The target is a YHS domain-containing protein from Methylobacterium.

Target sequence: MWLTRRNLLAIAGAALPGAAAGAPGAPGGLALRGFDAVSYFLPYGPQAGSPAHEIAWRGRGWRFASASNRAAFARDPEVYAPRLGGHDPVGVLEGRIVDADPLVFALFEGRLYLFRDSARRDRMIAGLAEEPGLIVRAESLWPKLDRLQDGEPG

Starting minibinder sequence: MIDPKDIKSEEDVIEFLREAKENMVKPMELYAAKQAIKESGDKELLEKFKEKVLEILGSSSNQQ

Computed backbone of the complex, before any changes:
Amino acid sequence: MWLTRRNLLAIAGAALPGAAAGAPGAPGGLALRGFDAVSYFLPYGPQAGSPAHEIAWRGRGWRFASASNRAAFARDPEVYAPRLGGHDPVGVLEGRIVDADPLVFALFEGRLYLFRDSARRDRMIAGLAEEPGLIVRAESLWPKLDRLQDGEPG
Amino acid sequence: MIDPKDIKSEEDVIEFLREAKENMVKPMELYAAKQAIKESGDKELLEKFKEKVLEILGSSSNQQ
Repeated sequence: MWLTRRNLLAIAGAALPGAAAGAPGAPGGLALRGFDAVSYFLPYGPQAGSPAHEIAWRGRGWRFASASNRAAFARDPEVYAPRLGGHDPVGVLEGRIVDADPLVFALFEGRLYLFRDSARRDRMIAGLAEEPGLIVRAESLWPKLDRLQDGEPG
Repeated sequence: MIDPKDIKSEEDVIEFLREAKENMVKPMELYAAKQAIKESGDKELLEKFKEKVLEILGSSSNQQ
């Protein structure tokens, strides 16, 4: 019966609402900081997702602004999920894992890419006008960087 | 979509880039347009293209 304040805080800290809430069974937290991955492909741009429309995928919680967007993602999640694990492609080209801002993005070849800031997005866009293969190169480098995050030696 | 070889004015550049944005930017088409303008020798239009690339594709990337 001895539930202390520390015990209650420890239990409550495992999945705080509004801080890192995801669907049950999503230990990696909230993808895209809760922005709707499908909405990036719609005319009005990215929209905040709702806890009412959530799915667990690849260890993260994904929220959607509507049931229709959730259904679209559930049918084909890899079409809508950001490429490069949601990391900045300029960083990947430099051999680095750089966290991105979900509001700084671009669509290349029908796929979602996120950037840390607008200057990095501008560098990528300008670079693609000079060297269109930059996206292909980032995609080819990503699997090795991804494995390094998992503790596998490079 | 405007053929890159038919891009001859700032207005053509804007139309091309708006269509490129709607088509989720295909880098080879972007490069082909830049090269066609460069090969035309119109240096002023090339500078406008580079400026409009960032203006149209960079800011509000998914805005209509």

All structures and binding outcomes here are predictions drawn from computed models, not measurements.

The first trial makes the replacement Asn62Val in a binder loop, where the asparagine only grazes target Phe105. Predicted binding strength for the variant is lower than for the starting design, which is kept. Val62 finds no steady partner on the target, so the added hydrophobic surface probably earns nothing in return.

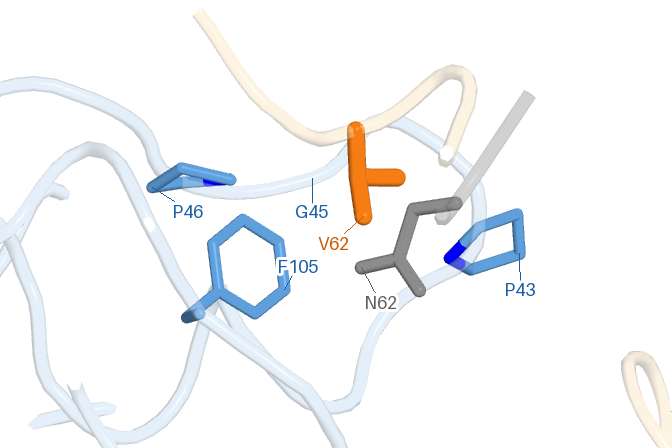
Asn62Val near target Pro43, Gly45, Pro46 and Phe105, with the old binder laid onto the new pose, the old side chain gray, the new one orange and target residues blue. Dashes in these pictures mark polar contacts in a single prediction; the description keeps to bonds found in a majority of the models.

The second trial combines Met24Ile/Met28Glu. Binder Met24, in a loop, rests against target Phe41, Leu107 and Gly110 and forms a backbone hydrogen bond with target Glu109, while Met28, in the binder's second helix, meets target Pro132. The predicted verdict on binding: greatly worsened. The variant cannot be placed on the target with confidence. A branched side chain may fit poorly at position 24, or a charge may be unwelcome beside the proline, but the effects cannot be separated.

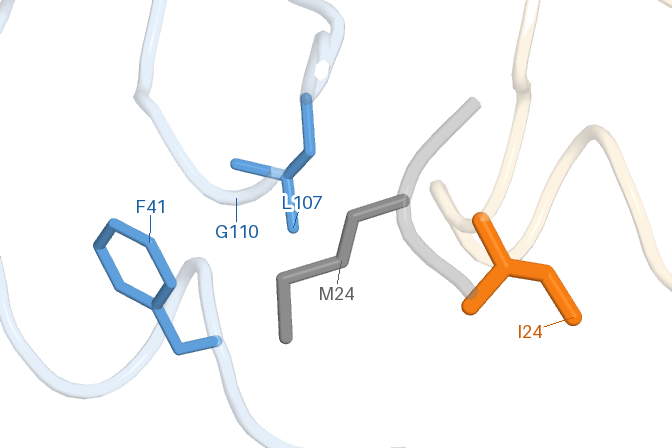
Met24Ile beside target Phe41, Leu107 and Gly110.

Next, Leu54Val is examined in the binder's third helix, where the leucine lies against target Asp122 and Ile125. Modeled binding is enhanced, and the variant becomes the best design so far. Val54 still touches target Asp122, and its binder neighbor Val53 now reaches target Ile125. The smaller side chain may let the helix settle more comfortably against the target.

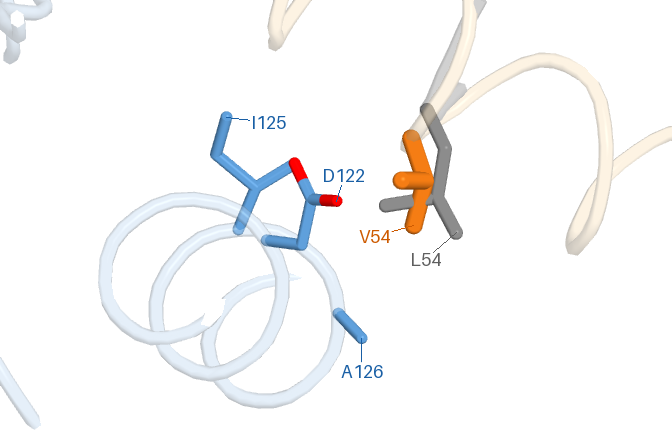
Leu54Val with target Asp122, Ile125 and Ala126.

The fourth trial is Tyr31Arg/Ser60Met. In the best design so far, Tyr31 of the second helix leans on target Glu130 and Pro132, and binder loop residue Ser60 hydrogen-bonds to target Arg121. With this pair, the binder is predicted to bind far less tightly. No reliable bound arrangement emerges. Losing either the aromatic ring or the serine's hydrogen bond could be responsible.

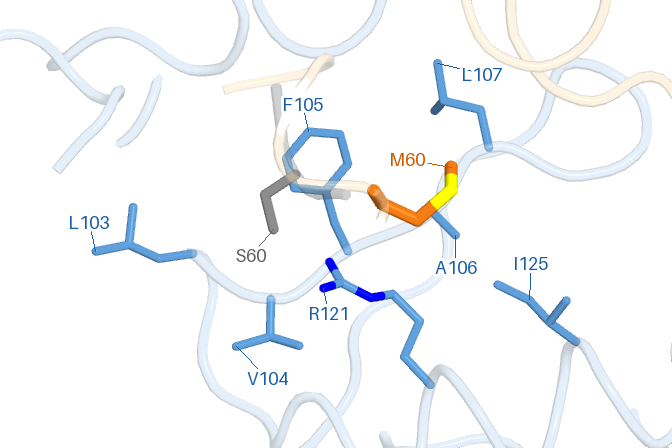
Ser60Met among target residues including Phe105, Leu107, Arg121 and Ile125.

The fifth trial makes Met24Glu alone. The methionine touches target Phe41, Leu107 and Gly110, and its backbone now pairs with those of target Glu109 and Gly110. Computed binding strength is far lower than for the best design so far. The variant has no dependable placement, plausibly because a carboxylate is costly to strip of water and bury against nonpolar side chains.

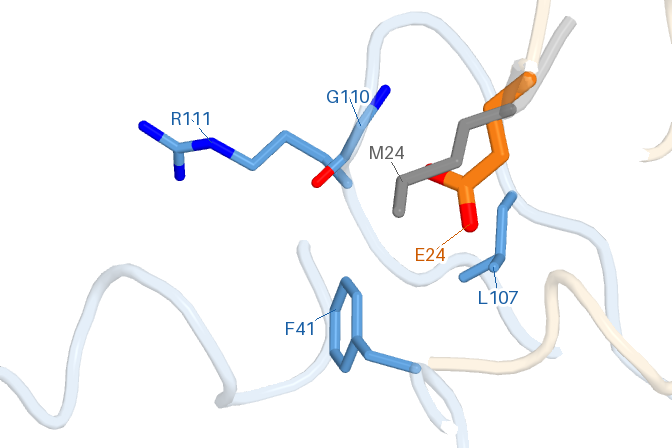
Met24Glu, laid onto the earlier design's pose, near target Phe41, Leu107, Gly110 and Arg111.

The sixth trial alters the binder's third helix with Lys50Arg/Leu57Ile. The lysine only brushes target Glu130, and the leucine sits against target Ile125. The modeled verdict on binding: improved. Both replacements join Val54 in the best design so far. Arg50 forms a salt bridge with target Glu130, Ile57 keeps the contact with target Ile125, and binder Val54 gains one with target Ala126. Arginine's reach and a snugger helix may both help, although neither replacement can be credited alone.

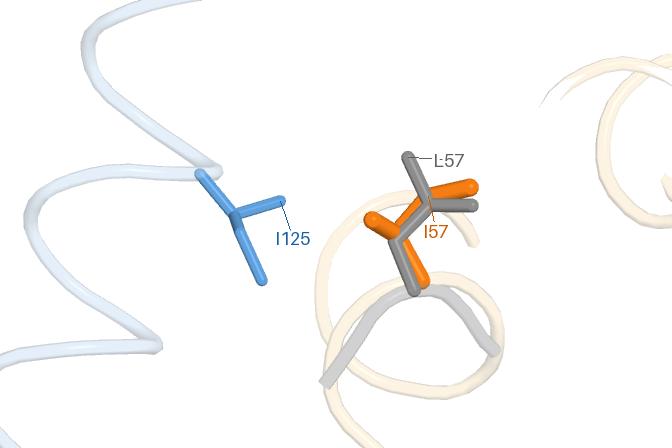
Leu57Ile beside target Ile125.

The seventh trial examines Met28Phe/Ile56Asn. Binder Met28 touches target Pro132, whereas Ile56, in the binder's third helix, has no lasting contact with the target. Predicted binding is sharply diminished. Phe28 still meets the proline and Asn56 remains without a steady partner, so the contacts do not explain the loss. One possibility is that asparagine, a poor helix former, unsettles the binder itself.

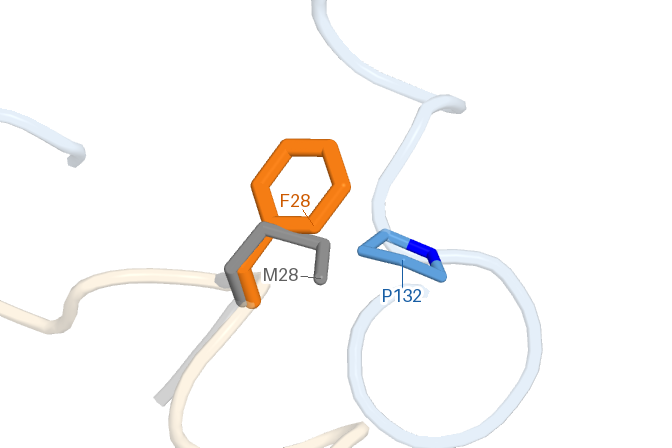
Met28Phe beside target Pro132.

The eighth trial, Val25Glu, changes a binder loop residue that nestles against target Phe108 and shares a backbone hydrogen bond with target Glu109. With this replacement, the binder is expected to hold the target much less tightly. Its position in the complex becomes uncertain. Glutamate probably suits neither the aromatic ring nor the acidic residue next to it.

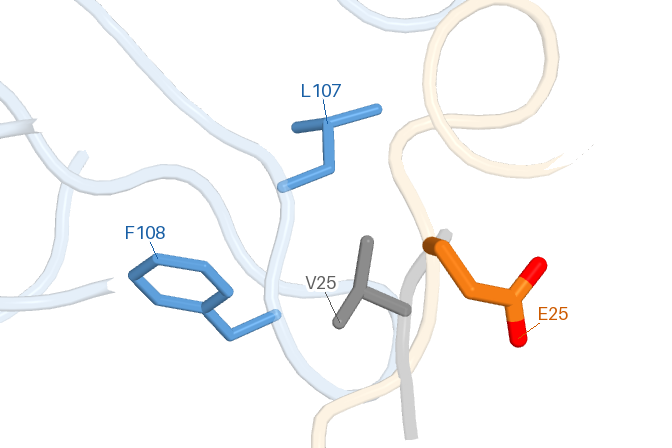
Val25Glu with target Leu107 and Phe108.

The ninth trial pairs Lys26Asn/Met28Val. Binder Lys26, in the loop, lies along target Glu109, and binder Met28 covers target Pro132. Binding strength for this variant is predicted to fall well below that of the best design so far. Both new residues only skim their partners, and binder Leu30 loses its contact with target Ala129. The shorter side chains seem to lack the reach needed here.

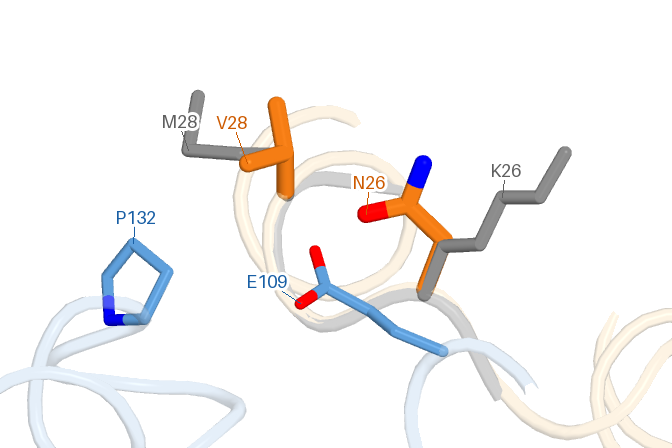
Lys26Asn/Met28Val with target Glu109 and Pro132.

The tenth trial, Val54Leu, restores the starting residue where the binder's valine touches target Asp122 and Ala126. The computed verdict on binding: much worse. No convincing complex is found, although the starting design accommodated leucine. The preference for valine agrees with the third trial, and extra bulk may be harder to fit with binder Arg50 and Ile57 present.

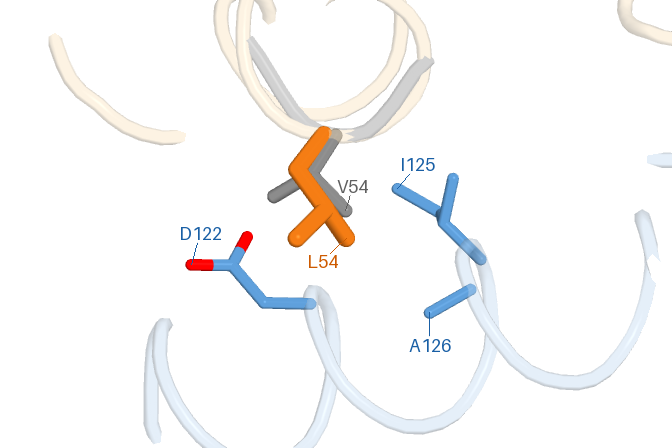
Val54Leu, laid onto the earlier design's pose, with target Asp122, Ile125 and Ala126.

The eleventh trial examines Lys34Gly in the binder's second helix, where the lysine rests on target Glu130 and forms a salt bridge with it. Modeled binding is greatly diminished. Gly34 makes no steady target contact, and binder Val53 parts from target Ile125. The missing charge pair is a likely cause, and glycine may also loosen the helix.

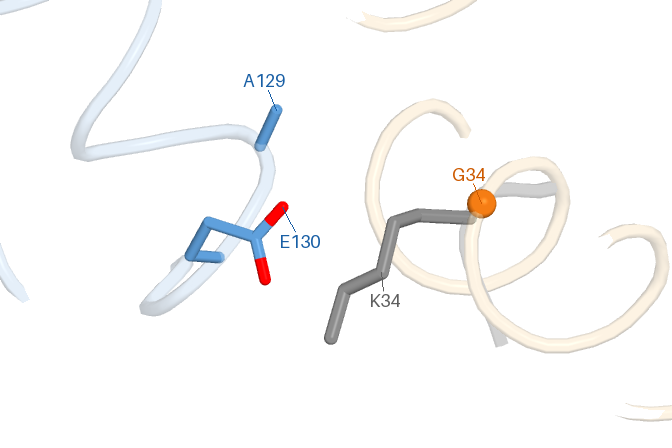
Lys34Gly near target Ala129 and Glu130.

The twelfth trial, Lys26Tyr, returns to the binder lysine that lies against target Glu109. With tyrosine there, the binder is predicted to bind less tightly. Tyr26 keeps the contact, which suggests that touching is not enough: a positive charge may be useful near this glutamate.

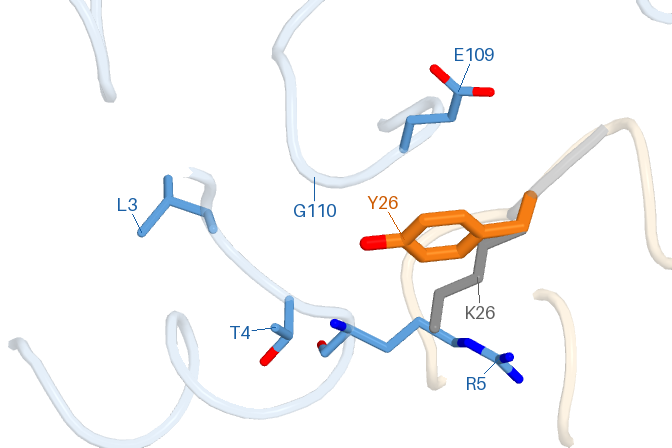
Lys26Tyr, with the old binder laid onto the new pose, near target Leu3, Thr4, Arg5, Glu109 and Gly110.

The thirteenth trial is Lys34Arg/Gly58Gln. Binder Lys34 forms its salt bridge with target Glu130, and the backbone of Gly58, in the binder's third helix, hydrogen-bonds to target Arg121. Expected binding strength is far lower than for the best design so far. The variant cannot be positioned reliably. Arginine preserves the charge but changes its geometry, and glutamine adds bulk where there was none, so either could be at fault.

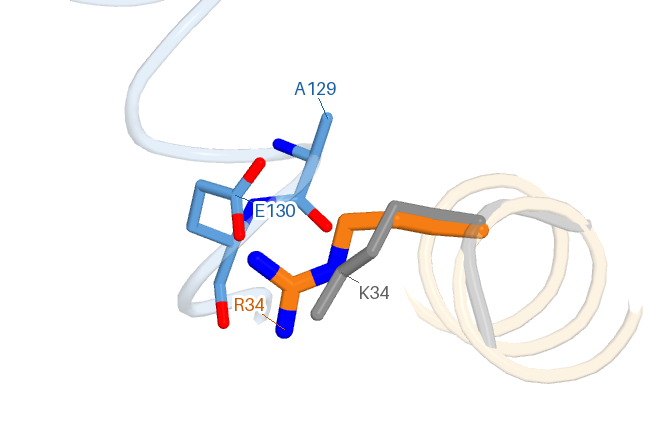
Lys34Arg, laid onto the earlier design's pose, near target Ala129 and Glu130.

The fourteenth trial, Ile57Val, trims a binder side chain in the third helix that presses on target Ile125. The predicted verdict on binding: worsened. Val57 touches the same partner, but with one carbon fewer it probably fills the space less completely.

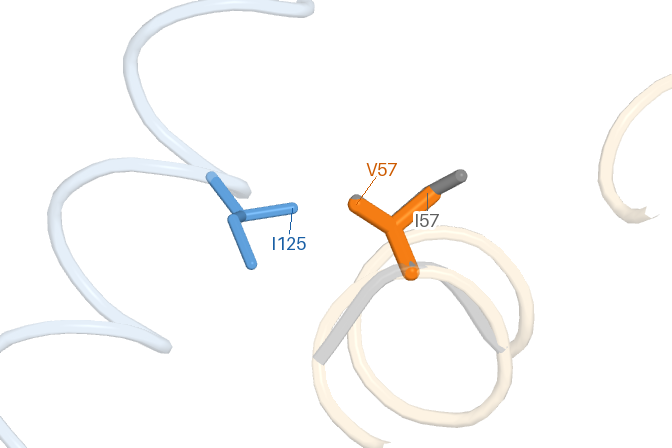
Ile57Val beside target Ile125.

The fifteenth trial examines Val53Trp, one helical turn away, where the binder's valine also meets target Ile125. Computed binding is severely diminished. The model yields no trustworthy placement, perhaps because the large indole ring cannot fit between the binder and target helices.

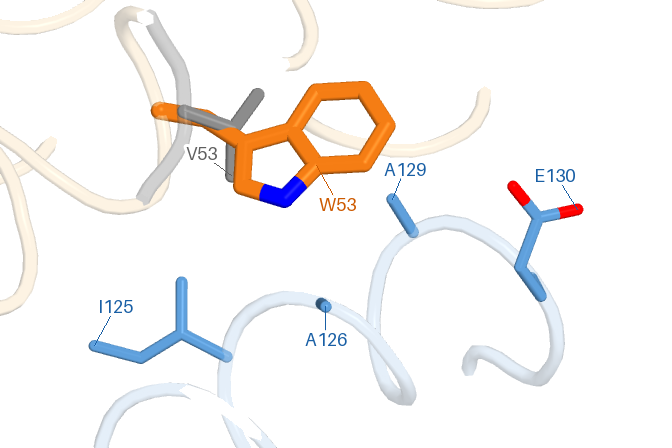
Val53Trp with target Ile125, Ala126, Ala129 and Glu130.

The sixteenth trial combines Met24Glu/Tyr31Trp. Binder Met24 sits against target Phe41, Leu107 and Gly110, and binder Tyr31 against target Glu130 and Pro132. With both replacements, the modeled binder appears to bind far less tightly. Its bound position is again unresolved. Met24Glu alone gave a large predicted loss in an earlier background, so this trial says little about tryptophan at position 31.

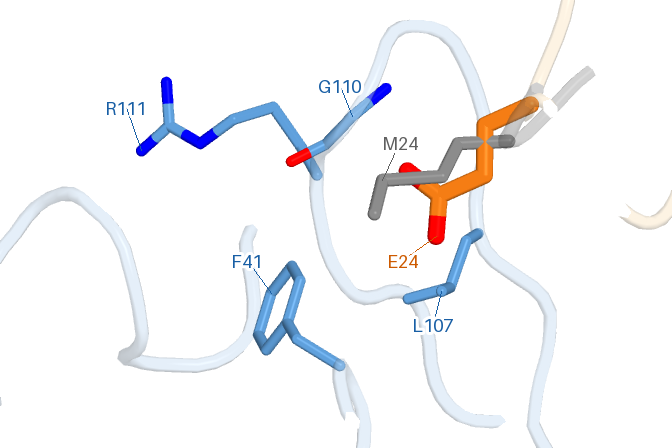
Met24Glu, laid onto the earlier design's pose, beside target Phe41, Leu107, Gly110 and Arg111.

The best design overall carries Lys50Arg/Leu54Val/Leu57Ile. It is predicted to bind far better than the starting design, and its interface is modeled with confidence.

Final sequence: MIDPKDIKSEEDVIEFLREAKENMVKPMELYAAKQAIKESGDKELLEKFREKVVEIIGSSSNQQ

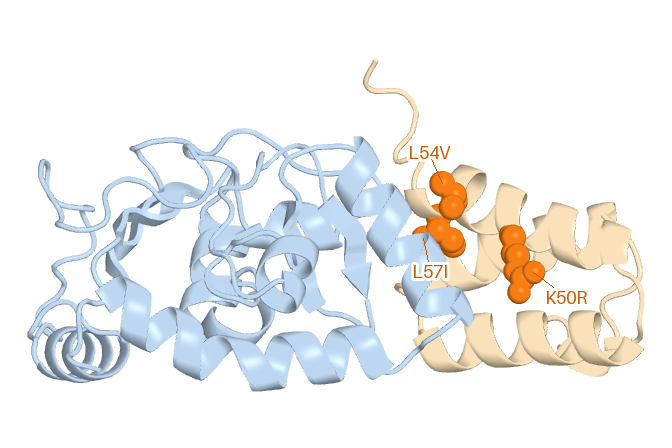
The whole final complex, with the target pale blue, the binder pale orange and the side chains of Lys50Arg/Leu54Val/Leu57Ile as orange spheres.

The predictions favor a binder loop that lays nonpolar side chains, Met24 and Val25, against target Phe41, Leu107 and Phe108 while pairing its backbone with target Glu109 and Gly110. Beside target Glu109, lysine is preferred to tyrosine at binder position 26. In the binder's second helix, Pro27, Met28, Leu30 and Tyr31 provide a largely nonpolar cover for the target from Leu128 to Pro132, although none was tested alone.

Positive partners for target Glu130 appear favorable, with binder Lys34 and Arg50 reaching it from different helices. The binder's third helix does best with modest, branched side chains, Val53, Val54 and Ile57, against target Asp122, Ile125 and Ala126, while binder Gly58 and Ser60 hydrogen-bond to target Arg121. The changes the predictions most clearly advise against in the binder are a negative charge at position 24 or 25, removal of the lysine side chain at 34, added bulk at 53 or 54, and a shorter side chain at 57.